The binder covered a patch of helices, strands and loops on its target, the Activator of Hsp90 ATPase homologue 1/2-like C-terminal domain-containing protein. Much of this surface consisted of aromatic and aliphatic side chains, with acidic residues in the adjoining loops. All structures and binding effects described here, however plausible, were computed rather than measured.

Target sequence: MIEKTEILNDRLFGVDPATLFDAFADPAKLAAWWGPDGFTNEIHEFDLKPGGRWVILMRTEEGAEFLNHSTFQEVVAPERIVFLHHDPIHVFTLEMDFQPENGGTRLSWRMLMEPNEENIQFKQFIAYANEQNFDRLERVLGLSMASSG

Starting binder, 71 residues: GKKSKEEQIKEIYEEYEEKMRKLHEEGKREEIKKALKEFLEEVEERVPPEKTFEGYIVRDFYYKLVREFLQ

Structure prediction before any mutation:
Amino acid sequence: MIEKTEILNDRLFGVDPATLFDAFADPAKLAAWWGPDGFTNEIHEFDLKPGGRWVILMRTEEGAEFLNHSTFQEVVAPERIVFLHHDPIHVFTLEMDFQPENGGTRLSWRMLMEPNEENIQFKQFIAYANEQNFDRLERVLGLSMASSG
Amino acid sequence: GKKSKEEQIKEIYEEYEEKMRKLHEEGKREEIKKALKEFLEEVEERVPPEKTFEGYIVRDFYYKLVREFLQ
Repeated sequence: MIEKTEILNDRLFGVDPATLFDAFADPAKLAAWWGPDGFTNEIHEFDLKPGGRWVILMRTEEGAEFLNHSTFQEVVAPERIVFLHHDPIHVFTLEMDFQPENGGTRLSWRMLMEPNEENIQFKQFIAYANEQNFDRLERVLGLSMASSG
Repeated sequence: GKKSKEEQIKEIYEEYEEKMRKLHEEGKREEIKKALKEFLEEVEERVPPEKTFEGYIVRDFYYKLVREFLQ
């Protein structure tokens, strides 16, 4: 087995699993929140089923563009999505689990990246960026608690 | 106009890509690893990332170097 970098994130969201899952499954909703701070996106292909393609253009505030090609490996509504990001620069699998918890949903992301990263700062950076992505998801769902400036 | 942080980081990447390519052709793997660390230090000194997307740009260039010269 190829040694991989593991990044783990989880958060309790105050909506039921079907509502949270729909924010991933509806491309109009997904486009509104997918990506950390400073990114916008444009979904070119989105076939949410095992073996389906997901092609999304990520764009930075300064205009840099990254065309991300992924294949969905597992889709079990409303419990689980797994996709493989297979661009040549870096390859990762993101496993997402949606578990009922206390009237809401605990979303868990397990990111497995190639190559194995030894730089702890990059691992912490990715985890931090994933938390920003969760913040954006909360906002699109109307769940944001903290005001920002 | 003024160069973006992305353009400045890319320029540093291009300097290190050329340096690492020469080291790779000479089989100097330990010098490649050292140059990779120097790339991160140079970016931090000259063009420190402040926003998340800038950090992603650095990470993207860093992994381009790793994949091409250390994989």

The starting minibinder made most of its contacts through helix 3. Its T52 and Y56 lay against target P36, F125 and A129, and its F53 covered target G38, F39, T60, E61 and E62. Further along, binder R59 met target H90 and I126, binder D60 met target F66 and I89, and binder Y62 rested on target F122. Outside this helix, binder K51 paired with target E61, while binder S4 and E6 reached target E62. Each mutant was compared with its parent, the best design up to that point.

The sequence containing F53→L was predicted to bind the target more loosely than the parent. Early in helix 3, the phenylalanine had spread its flat ring across target G38, F39 and the stretch from T60 to E62. Leucine is also hydrophobic, but its branched shape may have fitted that surface poorly. The mutant could not be placed reliably on the target, and the starting design remained the parent.

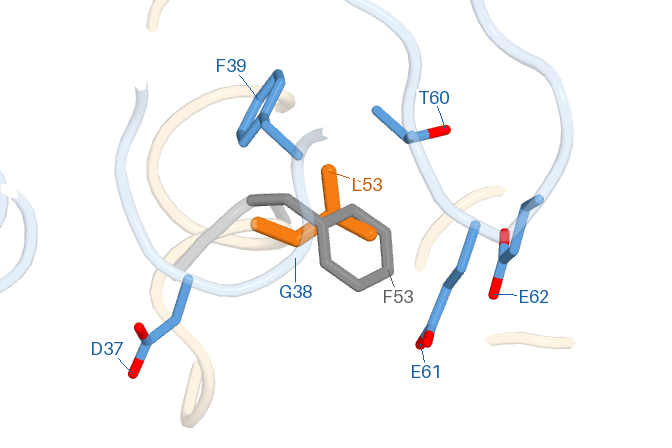
F53→L beside target G38, F39, T60, E61 and E62, with the old side chain in gray, the new one in orange and target residues in blue. Here and below, any dashes link polar atoms that lie close in one sampled model; the text counts only contacts that most of the models share.

Once F53→G and G55→N were introduced, the modelled interaction weakened sharply. The pair removed the ring that had covered target F39 and T60 and put a polar amide where binder G55 had only grazed target F125. Both glycine and asparagine are poor helix formers, so the start of helix 3 may also have suffered. No dependable complex emerged, and the two effects could not be separated.

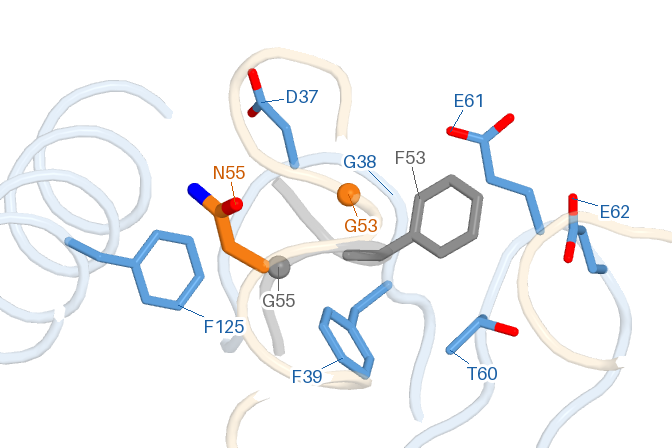
F53→G and G55→N, laid onto the parent's pose, near target F39, T60 and F125.

Predicted binding after G55→M and R59→G was worse than that of the parent. Methionine added bulk near target F125, while glycine stripped away the side chain that had touched target H90 and I126. Lost packing and a more flexible helix 3 were plausible causes, but the mutant's position was uncertain and neither mutation was tested alone.

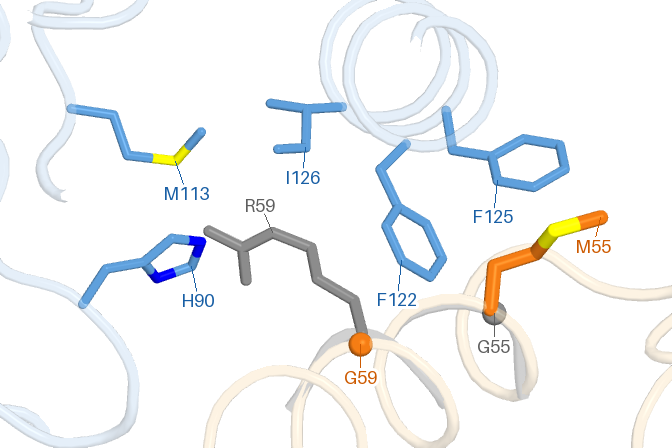
G55→M and R59→G with target H90, F122, F125 and I126.

R59→M was a probable improvement in computed binding, and a large one. From the middle of helix 3, arginine had contacted target H90 and I126. Methionine kept both and also reached target I89, F122 and F125. Its flexible, uncharged side chain likely suited this mostly nonpolar pocket, where burying the charge of arginine would be costly. This mutant became the parent.

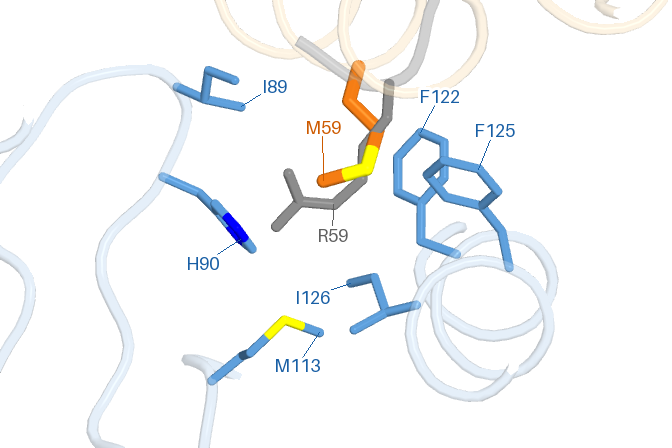
R59→M among target I89, H90, F122, F125 and I126.

For D60→I, predicted affinity was far down. Isoleucine at this helix 3 position retained the aspartate's contacts with target F66 and I89 and added target F39, a seemingly good hydrophobic match. Elsewhere, however, binder K51 lost its salt bridge to target E61, and binder T52 and F53 lost touch with target P36 and E61, respectively. New contacts from binder Y63 and R67 apparently did not offset this loosening at the start of the helix.

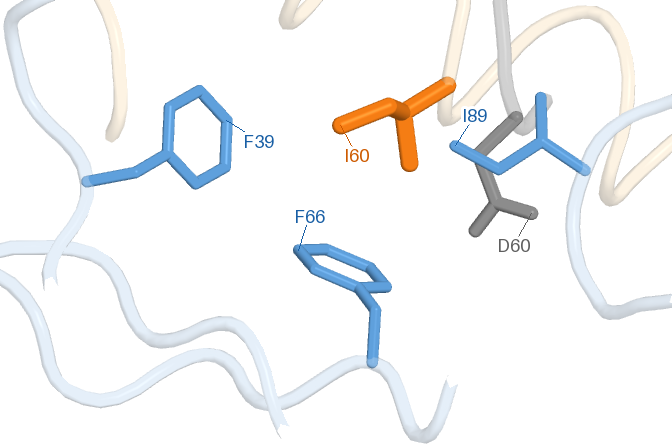
D60→I next to target F39, F66 and I89.

The sequence containing K51→Y was expected to bind far more loosely. In the loop before helix 3, lysine had formed a salt bridge with target E61, whereas tyrosine found no lasting partner. Other contacts rearranged: binder Y56 gained target I89, for example, but binder Y63 lost a hydrogen bond to target N119. The result suggested that a positive charge was valuable beside the target's acidic loop.

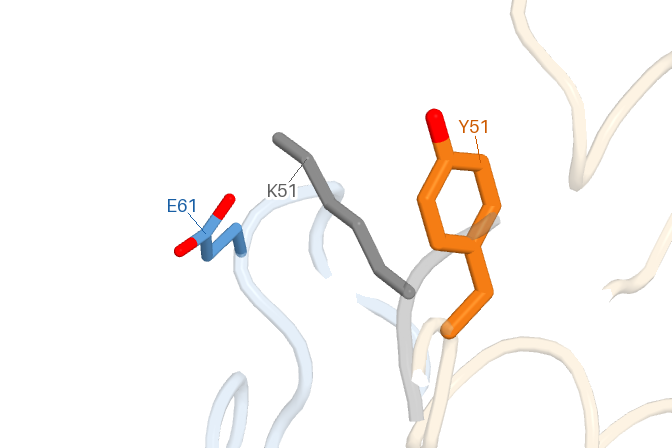
K51→Y beside target E61.

With Y62→R in place, the computed interaction weakened greatly. The tyrosine on helix 3 had lain against target E118 and F122 and hydrogen-bonded to E118. Arginine could in principle have paired with that glutamate, yet it held no steady contact. The binder shifted, its M59 lost target F125, and its Y63 and R67 lost hydrogen bonds, suggesting that the ring had helped seat the helix.

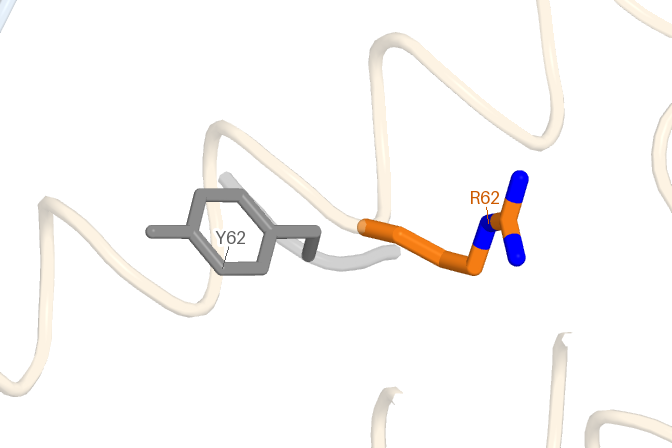
Y62→R, with the parent laid onto the mutant's pose and no target residue near enough to be drawn.

Modelled binding after T52→L was much worse than that of the parent. At the start of helix 3, threonine had nestled among target P36, F125, A129 and Q132, with a hydrogen bond to Q132. Leucine is larger and has no hydroxyl, so it may have crowded the site while giving up a polar contact. There was no trustworthy structure of the complex to confirm this.

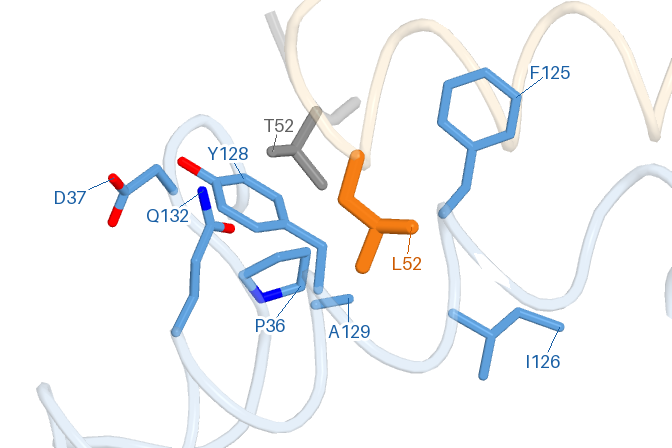
T52→L among target P36, F125, A129 and Q132.

Y62→E was a probable impairment, predicted to be severe. The mutation removed the ring that had covered target F122 and placed a negative charge near target E118. Lost packing and repulsion between the two glutamates could both have contributed, although the mutant's binding mode remained unresolved.

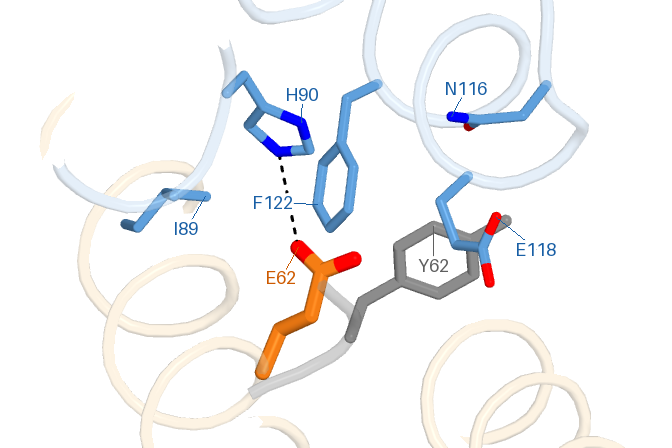
Y62→E near target H90, N116, E118 and F122.

For Y62→W, computed affinity fell steeply. Tryptophan kept the position aromatic, but its larger ring system could not be expected to reproduce the reach of the tyrosine hydroxyl to target E118 or the same fit on target F122. No convincing placement was found for this mutant. Aromatic character alone appeared insufficient here.

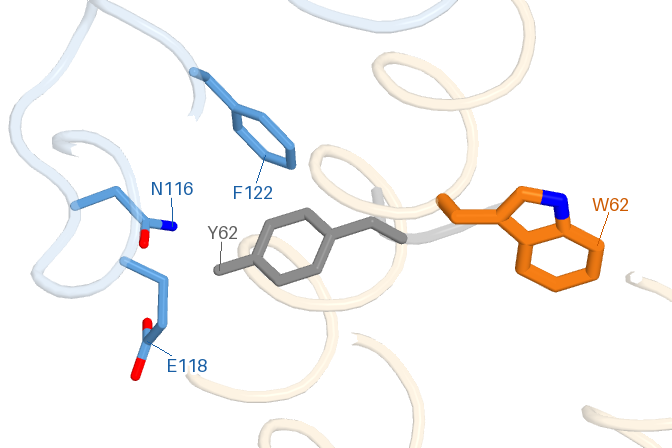
Y62→W, laid onto the parent's pose, with target N116, E118 and F122.

The sequence containing S4→T was predicted to bind the target more tightly. In the binder's N-terminal loop, serine had only brushed target E62, whereas threonine, with its extra methyl group, settled against it. Contacts also appeared between binder L40 and target Q121, binder Y63 and target N119, and binder V66 and target E118. The gain may therefore have reflected better seating of the whole binder. The mutation was carried forward alongside R59→M.

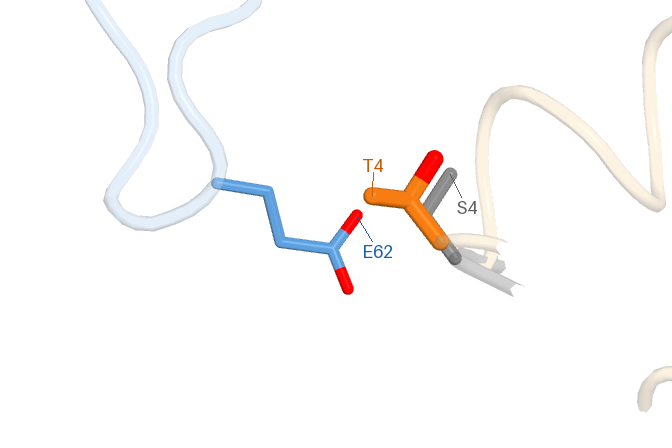
S4→T beside target E62.

Once F53→A and I57→V were introduced into helix 3, the modelled interaction strengthened. Alanine still touched target G38, F39 and T60, gave up target E61 and E62, and formed a main-chain hydrogen bond with the backbone of target D37. Valine kept isoleucine's contact with target F66. Meanwhile, binder T4 gained a hydrogen bond to target E62, and binder E6 gained hydrogen bonds to target T60 and E62.

A small, helix-favoring residue at binder position 53 may have let the chains approach more closely, which would fit the poorer results with bulkier leucine and flexible glycine. Neither mutation was isolated, however, so the credit belonged to the pair. Both entered the parent.

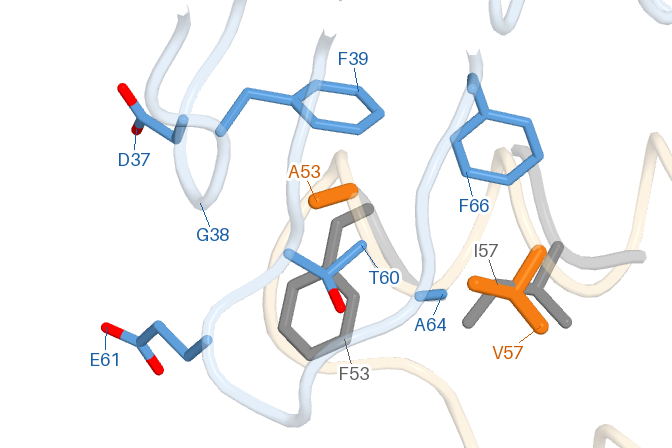
F53→A and I57→V with target D37, G38, F39, T60 and F66.

Expected binding after E17→R was on par with that of the parent. This helix 1 position made no persistent contact with the target as either glutamate or arginine, which probably explained why the charge reversal mattered so little. Binder Y63 lost a hydrogen bond to target H90 without evident cost. The parent was retained.

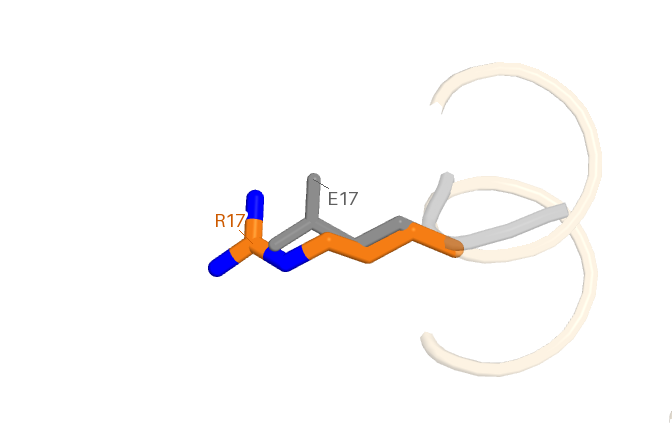
E17→R, with no target residue close enough to be drawn.

G55→R was a probable wash in the predictions. Arginine lay against target F125, which the glycine on helix 3 had scarcely reached, and binder T52 regained its packing against target Q132. In exchange, binder K51 lost target G38 and its salt bridge to target E61, and binder T52 lost a backbone hydrogen bond to target D37. Gains and losses may have cancelled, and the mutation was not kept.

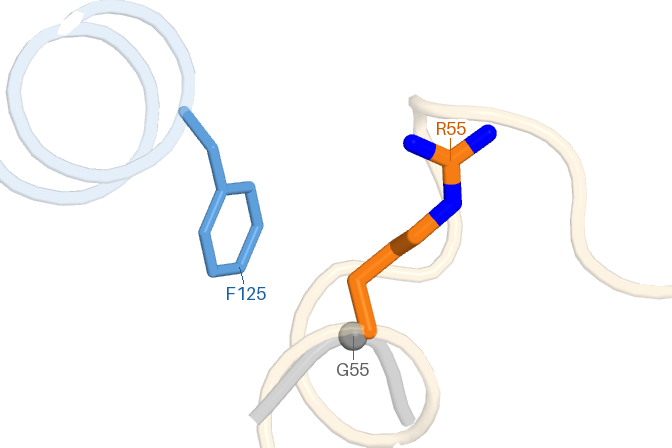
G55→R beside target F125.

For Y63→F, predicted affinity was essentially flat. Late in helix 3, tyrosine had contacted target I89, H90, E118 and F122, with hydrogen bonds to H90, N119 and the backbone of E118 and N119. Phenylalanine lost those bonds but preserved the packing and also touched target N119. The hydroxyl seemed to add little, perhaps because its bonds merely replaced ones to water. Tyrosine stayed in the parent.

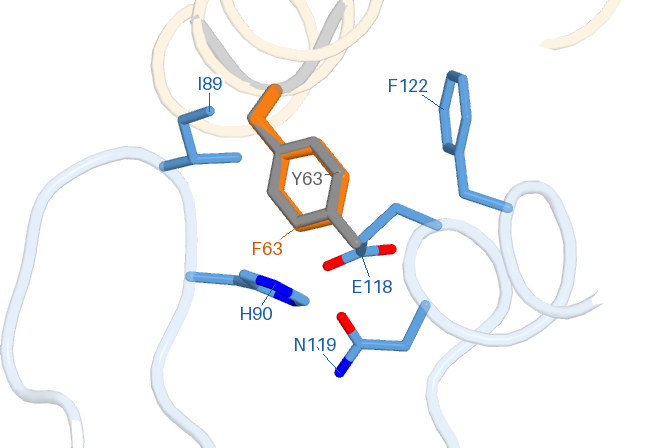
Y63→F among target I89, H90, E118, N119 and F122.

The sequence containing A53→K was computed to bind much more loosely. Lysine formed salt bridges with target E61 and E62, but the alanine's backbone hydrogen bond to target D37 and its contact with target G38 disappeared. Binder T4, K5 and E6 also lost hydrogen bonds to target E62. The long side chain probably competed with the binder's own N-terminal segment for the acidic loop, at a cost that charge pairing did not repay.

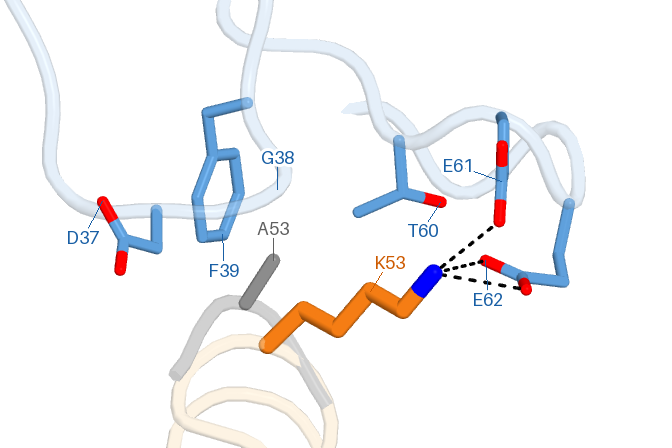
A53→K with target D37, F39, T60, E61 and E62.

After Y63→H was introduced, the modelled interaction persisted largely unaltered. Histidine still touched target I89, H90 and E118, lost target F122, and replaced the tyrosine's hydrogen bonds with one to the backbone of target I89. Together with the phenylalanine mutant, this suggested that the site accepted rings of differing polarity. The parent was unchanged.

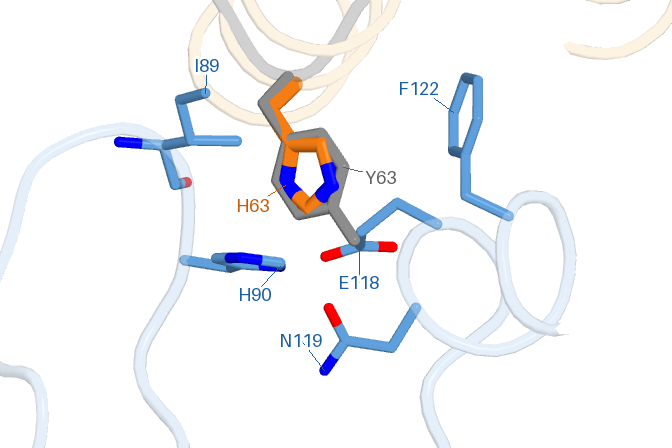
Y63→H among target I89, H90, E118, N119 and F122.

Predicted binding after Y62→N was far worse than that of the parent. In this parent, the tyrosine rested on target E118, Q121 and F122, a surface that the short, polar asparagine was unlikely to span. The mutant had no well-defined position on the target. As with arginine, glutamate and tryptophan, the result pointed to a need for tyrosine's particular size and shape.

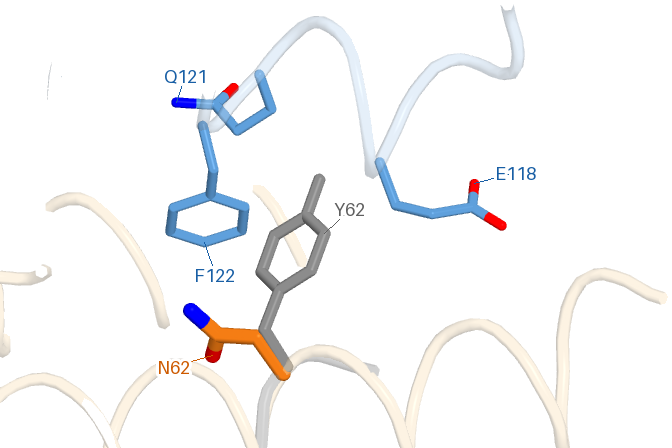
Y62→N, laid onto the parent's pose, near target E118, Q121 and F122.

E6→H was a probable impairment, with a large drop in computed binding. Although it sat near the like charge of target E62, this helix 1 glutamate had hydrogen-bonded to target T60 and the backbone of target A64, while its own backbone bonded to E62. Histidine presumably could not match the carboxylate's reach and bonding geometry, though the mutant complex was too uncertain to show this. Glutamate was retained.

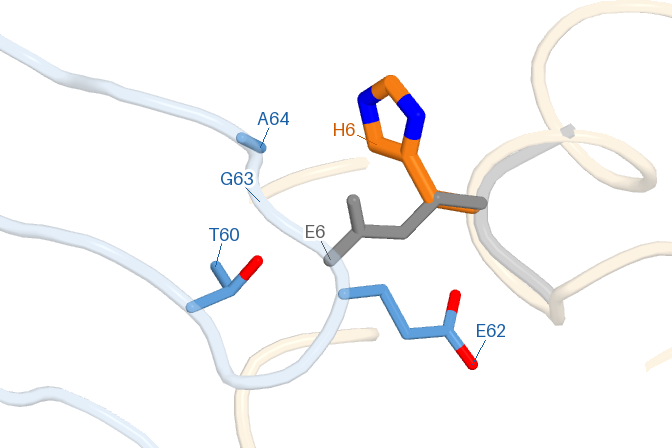
E6→H, laid onto the parent's pose, with target T60, E62, G63 and A64.

The best design overall carried S4→T, F53→A, I57→V and R59→M. It was predicted to bind far better than the starting design, and its interface was modelled with confidence.

Final sequence: GKKTKEEQIKEIYEEYEEKMRKLHEEGKREEIKKALKEFLEEVEERVPPEKTAEGYVVMDFYYKLVREFLQ

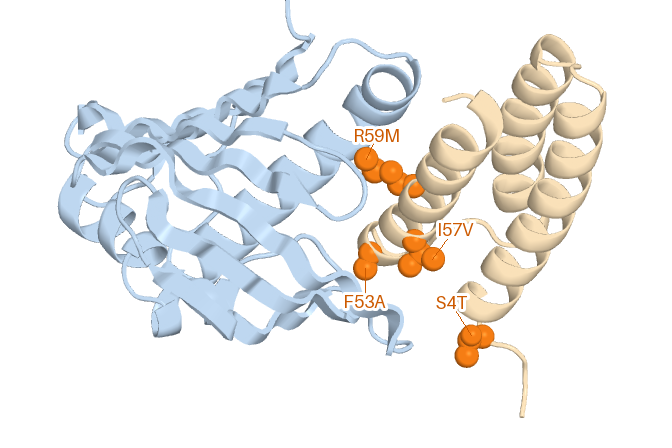
The final complex, with the target in pale blue, the binder in pale orange and the side chains that differ from the start as orange spheres.

Taken together, the predictions favored a binder whose helix 3 fitted closely along the target's nonpolar surface. They preferred methionine to arginine at binder position 59, facing target I89, F122, F125 and I126, and tyrosine at position 62, against target E118 and F122. At the start of the helix they favored a small, hydrogen-bonding threonine at 52, and alanine at 53 in combination with valine at 57. The target's acidic loop was best served by binder lysine at 51, threonine at 4 and glutamate at 6. Binder position 63 accepted each ring tried, and positions 17 and 55 tolerated arginine.

The predictions argued against replacing binder Y62, K51 or E6, and against leucine at 52, leucine or lysine at 53, and isoleucine at 60. An added salt bridge or hydrophobic contact brought no predicted benefit when it came at the expense of the existing polar bonds to target E61 and E62.